A binder for this site on the HtaA domain-containing protein from Citricoccus has to cover greasy side chains that lie among polar and acidic ones. Most of the site is loop, where methionine, leucine and phenylalanine share the surface with histidines and aspartates, whose contact with water is costly to give up.

Target sequence: MTTTQIGLLWGVHARFRGYLERLEDGRIEVSDGALIDPDQRIFFPAMAEEPGCFAGAVHFTGHHGMLALTLARPQLMDGLLTVEDPFPDSVPGARLDVVVVRETDGTTTLTEAGADLFLGTYAPGMSFDPVTVTCGGNG

Starting design, an 83-residue minibinder: MLKAEDIFERLEEFREEFERADREERYKLMQIKPAELEELLKEFKRQNPEVSERAFEKLLSIFRDLLREIELDTAKAKRKAAQ

The predicted pose of the binder on its target:
Amino acid sequence: MTTTQIGLLWGVHARFRGYLERLEDGRIEVSDGALIDPDQRIFFPAMAEEPGCFAGAVHFTGHHGMLALTLARPQLMDGLLTVEDPFPDSVPGARLDVVVVRETDGTTTLTEAGADLFLGTYAPGMSFDPVTVTCGGNG
Amino acid sequence: MLKAEDIFERLEEFREEFERADREERYKLMQIKPAELEELLKEFKRQNPEVSERAFEKLLSIFRDLLREIELDTAKAKRKAAQ
Repeated sequence: MTTTQIGLLWGVHARFRGYLERLEDGRIEVSDGALIDPDQRIFFPAMAEEPGCFAGAVHFTGHHGMLALTLARPQLMDGLLTVEDPFPDSVPGARLDVVVVRETDGTTTLTEAGADLFLGTYAPGMSFDPVTVTCGGNG
Repeated sequence: MLKAEDIFERLEEFREEFERADREERYKLMQIKPAELEELLKEFKRQNPEVSERAFEKLLSIFRDLLREIELDTAKAKRKAAQ
């Protein structure tokens, strides 16, 4: 299957996906142009004329809505992957640093602010899923 | 060591226990369980000093929202929405 769309491909965290899979009502859903590939990675399409900025959102839910995490409009700049700050006390336009990205191989480690998203379940410095910036198209 | 997923599981167990209980047992649960769960959250914070205040406040809000939902009784809330 051919794709011409450039974007960010990121599974977020395999342990977290596995945890949701074990929940009776665990869900991983996407919106705003994001897609889930067969390997359970999230594809966030590139935004035109905005290098390092991606559209789309992924929504993780479980426990009758008590667990709810949205990662929206990621940006990858200077080895740092950020998202819109989802906390209700954030100011408009605020970003939250999720993972540090090693640009040579796309490996990631959780930041202190990123650990807040997971309510302390994962320690800062923990390895998260690698990121890839994809180029579209294979024949 | 107490983790956030333990908190979610204990909150879910409380919800299920409440749903299965009759009227008298529900009253007894509401006299004891909220205080027990609040102490559990405080113990989580003590065991996890690296968890930020922001993350802990989110966890507290989840607990408080659960208590509010239990008290509202979902069947009555749905009837009001039909007006």

All structures and binding outcomes here are computational estimates, and none has been measured. Each mutant is compared with the parent sequence, meaning the best design up to that point.

F8P replaces a phenylalanine in the binder's first helix that lies against target His63, Met66, Leu67 and Leu119. Given F8P, the binder is predicted to bind the target far less readily. Proline keeps these neighbours except Leu119, while binder Ala4 shifts from target Leu119 to Gly120 and binder Glu5 leaves target Tyr19. Proline lacks a backbone NH, so it probably distorts the helix as well as covering less surface.

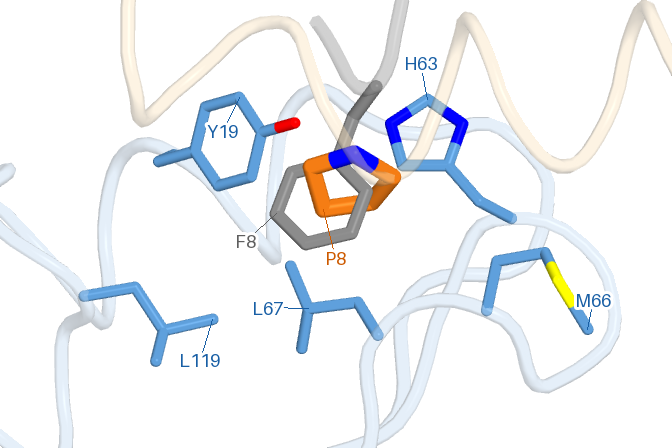
F8P beside target Tyr19, His63, Met66, Leu67 and Leu119, with the old side chain gray, the new one orange and the target's residues blue. Only one of the repeated predictions is pictured each time, with dashes for its possible hydrogen bonds; the discussion ignores those that don't recur across predictions.

The next mutant pairs E12N with A55M. Binder Glu12 hydrogen-bonds to target His64, and Ala55, in the third helix, rests on target Asp116 and Leu119. As long as both are included, the binder is expected to fall far short of the parent sequence. Asn12 keeps the hydrogen bond and reaches target Met66, but Met55 loses target Asp116, and binder Lys58 comes off target Leu119. Crowding at position 55 is plausible, though this pair cannot assign the blame.

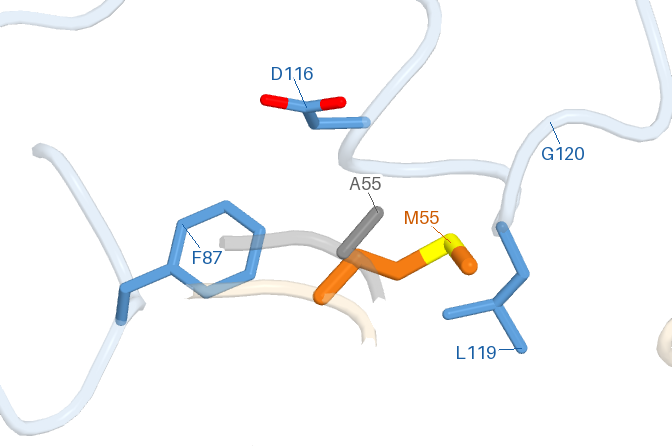
A55M with target Phe87, Asp116, Leu119 and Gly120.

R15Y and E57N also arrive together. Binder Arg15 leans on target His64, while Glu57 has no lasting contact. In this binder, the pair boosts predicted binding, and both are carried forward. Tyr15 still meets target His64, and Asn57 stays clear of the target. Binder Glu16 gains a hydrogen bond to His64, binder Leu59 reaches target Leu119, and binder Glu12 now lies near the like charge of target Asp25. The helices may seat more closely, but neither replacement can be credited alone.

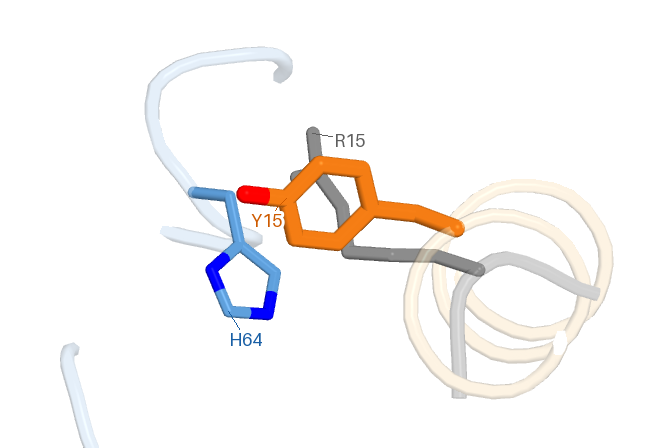
R15Y next to target His64.

L11M changes a first-helix leucine that touches target Met66. With L11M, the binder is predicted to bind much as before, so leucine stays. Methionine makes the same contact, although binder Ala4 and Leu59 slip off target Leu119. Either nonpolar chain seems adequate here.

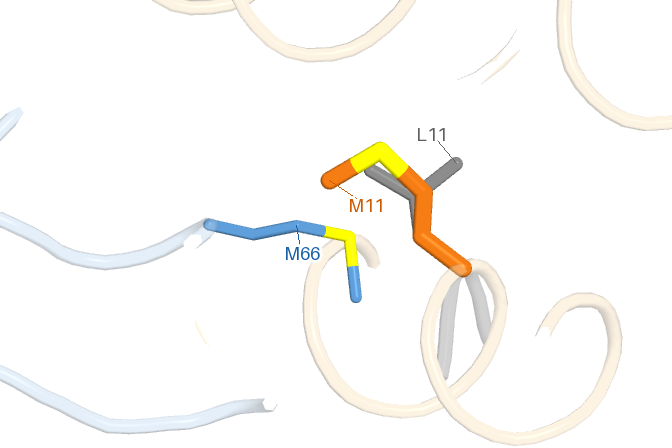
L11M against target Met66.

E12H removes the binder glutamate that packs against and hydrogen-bonds to target His63 and His64, close to target Asp25. With this replacement included, the binder is expected to outbind the parent sequence, and His12 is carried forward. Histidine keeps the packing and the hydrogen bonds to both target histidines. Being mostly uncharged at neutral pH, it probably helps by supplying the same polar contacts without repelling Asp25.

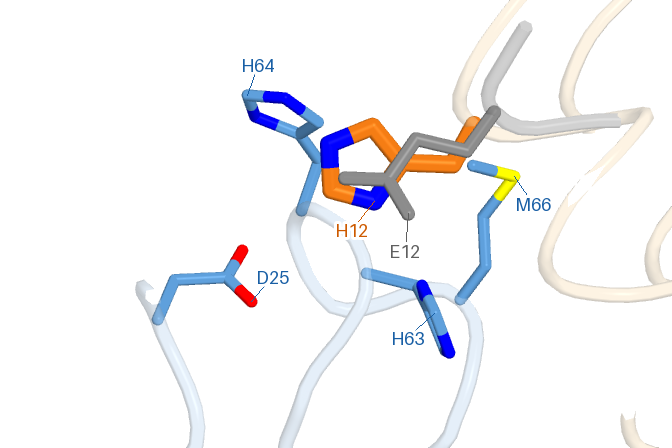
E12H among target Asp25, His63, His64 and Met66.

R54E reverses the charge of a third-helix arginine that forms salt bridges with target Asp85 and Asp89 and lies on target Phe87. In this binder, R54E sharply reduces predicted binding. The mutant cannot be placed reliably on the target, so its contacts are unknown. A carboxylate facing these aspartates would presumably turn attraction into repulsion.

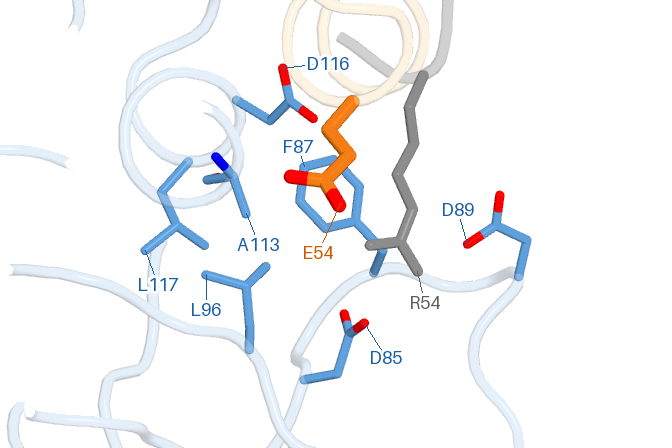
R54E, overlaid on the parent sequence's pose, with target Asp85, Phe87, Asp89 and Asp116 among the residues drawn.

K58R alters the binder lysine one turn along, which lies across target Phe87 and Leu119. Carrying K58R, the binder is modelled to bind about as readily as before, and lysine is retained. Arginine keeps those contacts and adds target Pro88. Both residues have a long hydrocarbon stem and a positive tip, which may explain why they are interchangeable.

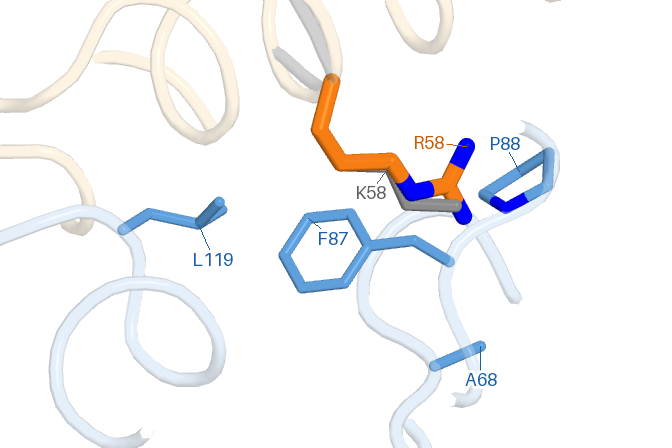
K58R with target Ala68, Phe87, Pro88 and Leu119.

A55W puts tryptophan in place of the binder alanine resting on target Asp116 and Leu119. As long as A55W is present, the binder is expected to underperform the parent sequence by a wide margin. Tryptophan touches the same residues, so the contacts alone do not explain the loss. Its ring is likely too large for a spot where the helix runs close to the target.

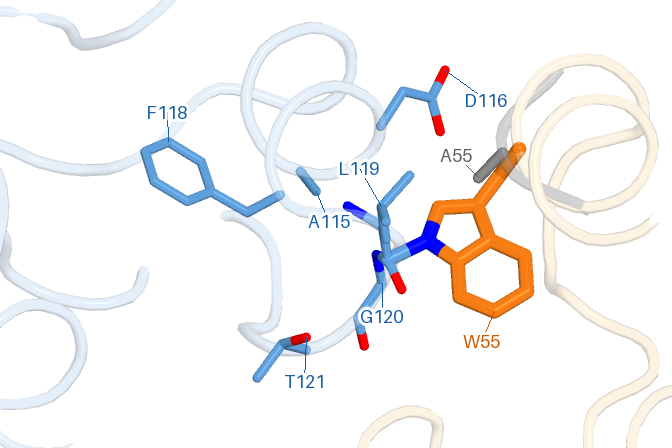
A55W beside target Ala115, Asp116, Phe118, Leu119, Gly120 and Thr121.

L66M changes the binder's Leu66, which happens to touch the target's Met66. In this binder, L66M leaves predicted binding essentially unaltered and is not kept. The new methionine meets the same partner, suggesting that nonpolar cover matters more here than exact shape.

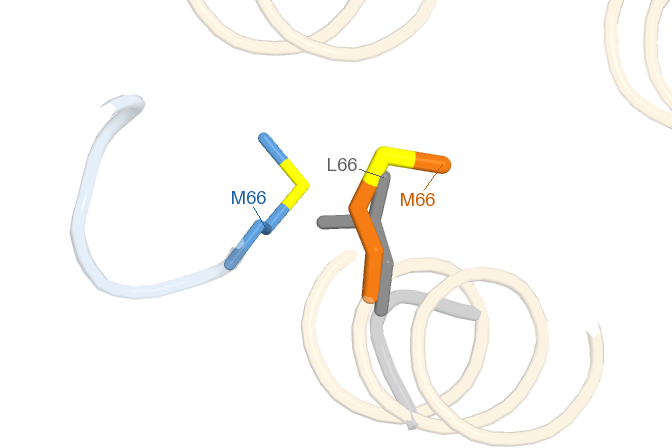
Binder replacement L66M against the target's Met66.

L11M returns alongside K28R. Binder Leu11 touches target Met66, whereas Lys28, in the second helix, has no stable partner on the target. Given both, the binder is predicted to bind as before, and neither is adopted. Met11 keeps the contact and Arg28 makes none, as might be expected of conservative replacements.

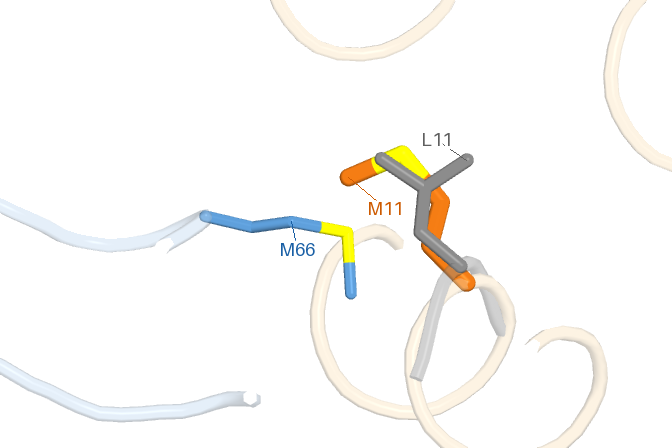
L11M, from the mutant that also carries K28R, with target Met66.

E5A shortens a first-helix glutamate that lies against target Tyr19. With E5A included, the binder should track the parent sequence closely in predicted binding, so Glu5 remains. Alanine still reaches Tyr19, and binder Glu69 picks up a hydrogen bond to target His64. The carboxylate at position 5 apparently contributes little.

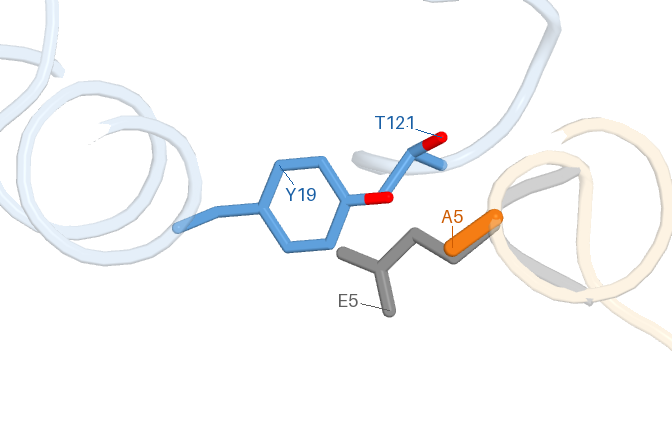
E5A near target Tyr19 and Thr121.

E9T replaces a binder glutamate that only grazes target His63. In this binder, E9T makes no appreciable difference to predicted binding and is set aside. Threonine is equally peripheral, which probably explains the result. Binder His12 gains contact with target Met66 and binder Glu69 bonds to target His64, without evident benefit.

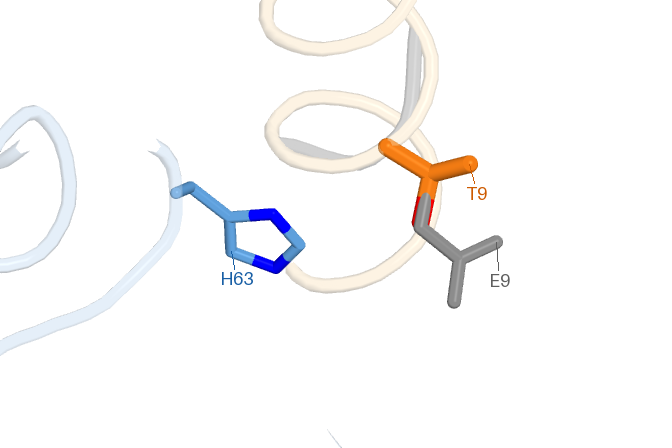
E9T beside target His63.

A55L places leucine where binder Ala55 meets target Asp116 and Leu119. With A55L, the binder is predicted to bind far less readily. Leucine retains only Leu119, and binder Lys58 loses both target Phe87 and Leu119. Methionine, tryptophan and leucine at position 55 have now each accompanied a large predicted loss, which suggests that extra bulk keeps the third helix from seating properly.

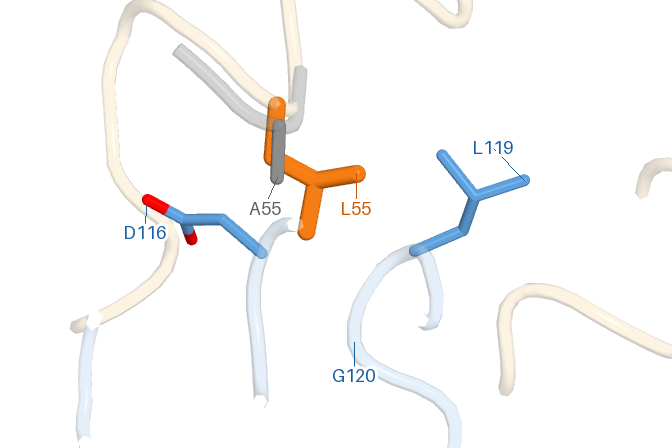
A55L with target Asp116, Leu119 and Gly120.

E9D is combined with K58R. Binder Glu9 brushes target His63, and Lys58 covers target Phe87 and Leu119. As long as both are included, the binder is expected to stay level with the parent sequence, which is kept. Asp9 remains marginal, and Arg58 again adds target Pro88. That extra contact seems to be worth little.

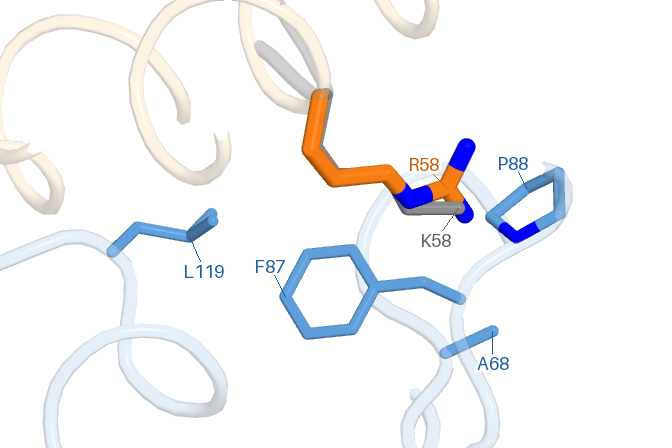
K58R, from the mutant that also carries E9D, with target Ala68, Phe87, Pro88 and Leu119.

Y15L replaces the binder tyrosine lying on target His64. In this binder, Y15L does not noticeably alter predicted binding, so tyrosine stays. Leucine covers the same histidine. The position therefore appears to need neither an aromatic ring nor a hydroxyl.

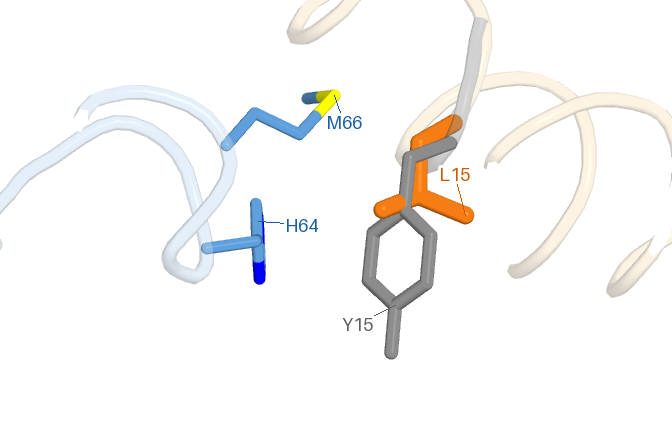
Y15L near target His64 and Met66.

F8Y adds a hydroxyl to the binder ring that sits among target His63, Met66, Leu67 and Leu119. Carrying F8Y, the binder is predicted to bind much as before, and Phe8 is retained. Tyrosine preserves all these contacts, while binder His12 reaches target Met66 and binder Glu69 bonds to target His64. There seems to be room for the hydroxyl but no reward for it.

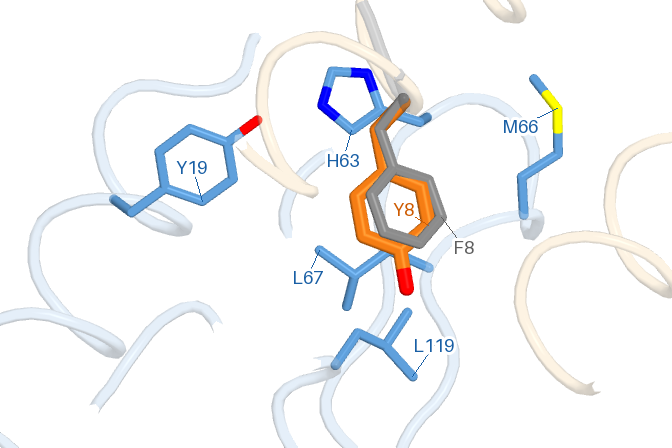
F8Y among target Tyr19, His63, Met66, Leu67 and Leu119.

M1K and A35K introduce lysines at the binder's N-terminus and in its second helix, where neither original residue holds on to the target. With both included, the binder is expected to match the parent sequence, and they are not carried forward. The lysines find no steady partners either, so their charge is probably too remote to matter.

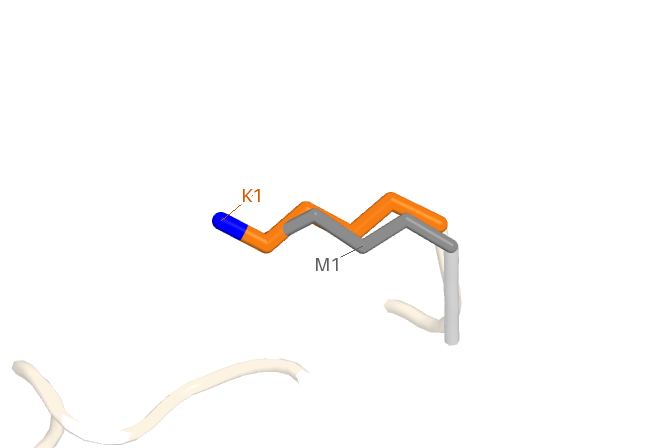
M1K, with no target residue close enough to draw.

F8L comes with E9K. Binder Phe8 contacts target His63, Met66, Leu67 and Leu119, and Glu9 skims His63. In this binder, the pair leaves predicted binding about the same and is not adopted. Leu8 gives up target Leu119, Lys9 stays at the margin, and binder His12 gains target Met66. Leucine thus keeps the same neighbours as proline did, which suggests that proline's predicted penalty comes mainly from its effect on the helix.

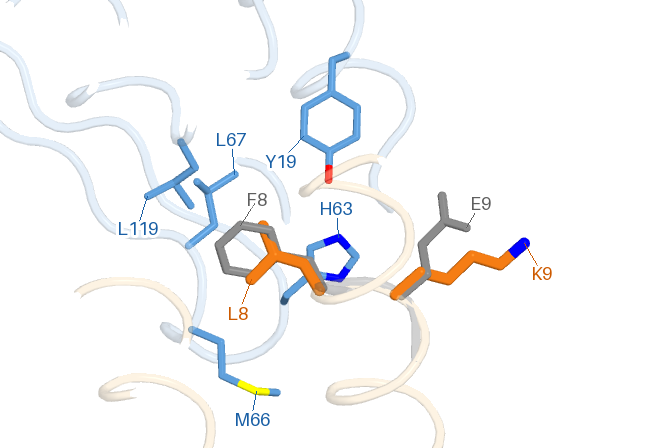
F8L and E9K with target Tyr19, His63, Met66, Leu67 and Leu119.

The best design overall carries E12H, R15Y and E57N. It is predicted to bind better than the starting design, through a confidently modelled interface.

Final sequence: MLKAEDIFERLHEFYEEFERADREERYKLMQIKPAELEELLKEFKRQNPEVSERAFNKLLSIFRDLLREIELDTAKAKRKAAQ

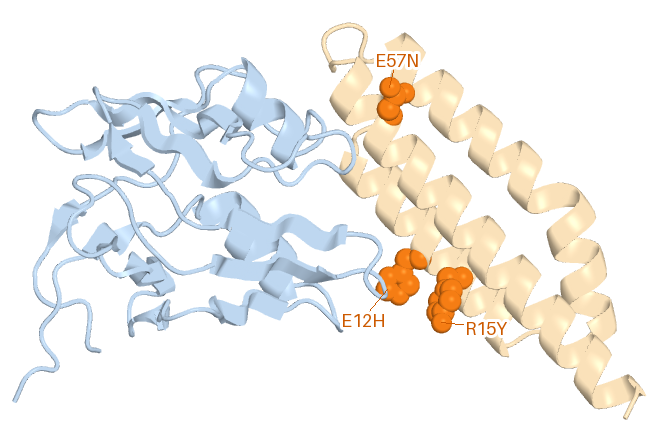
The final complex, with the target pale blue, the binder pale orange and the side chains that differ from the start shown as orange spheres.

The predictions favor a binder that lays nonpolar side chains over target Met66, Leu67 and Leu119. Binder position 8 is central and accepts phenylalanine, tyrosine or, as tested alongside E9K, leucine. Positions 11 and 66 take leucine or methionine, with binder Leu59 and Ile62 completing the cover. At target His63 and His64, the predictions prefer histidine to glutamate at binder position 12, supported by Glu16 and by tyrosine or leucine at 15.

On the third helix, they favor Arg54 facing target Asp85 and Asp89, a small alanine at 55 against target Asp116 and Leu119, and lysine or arginine at 58 across target Phe87. Binder positions 1, 5, 9, 28 and 35 tolerate the replacements tried. The things to avoid, by these predictions, are proline at 8, bulk at 55, and negative charge near the target's aspartates, above all at 54.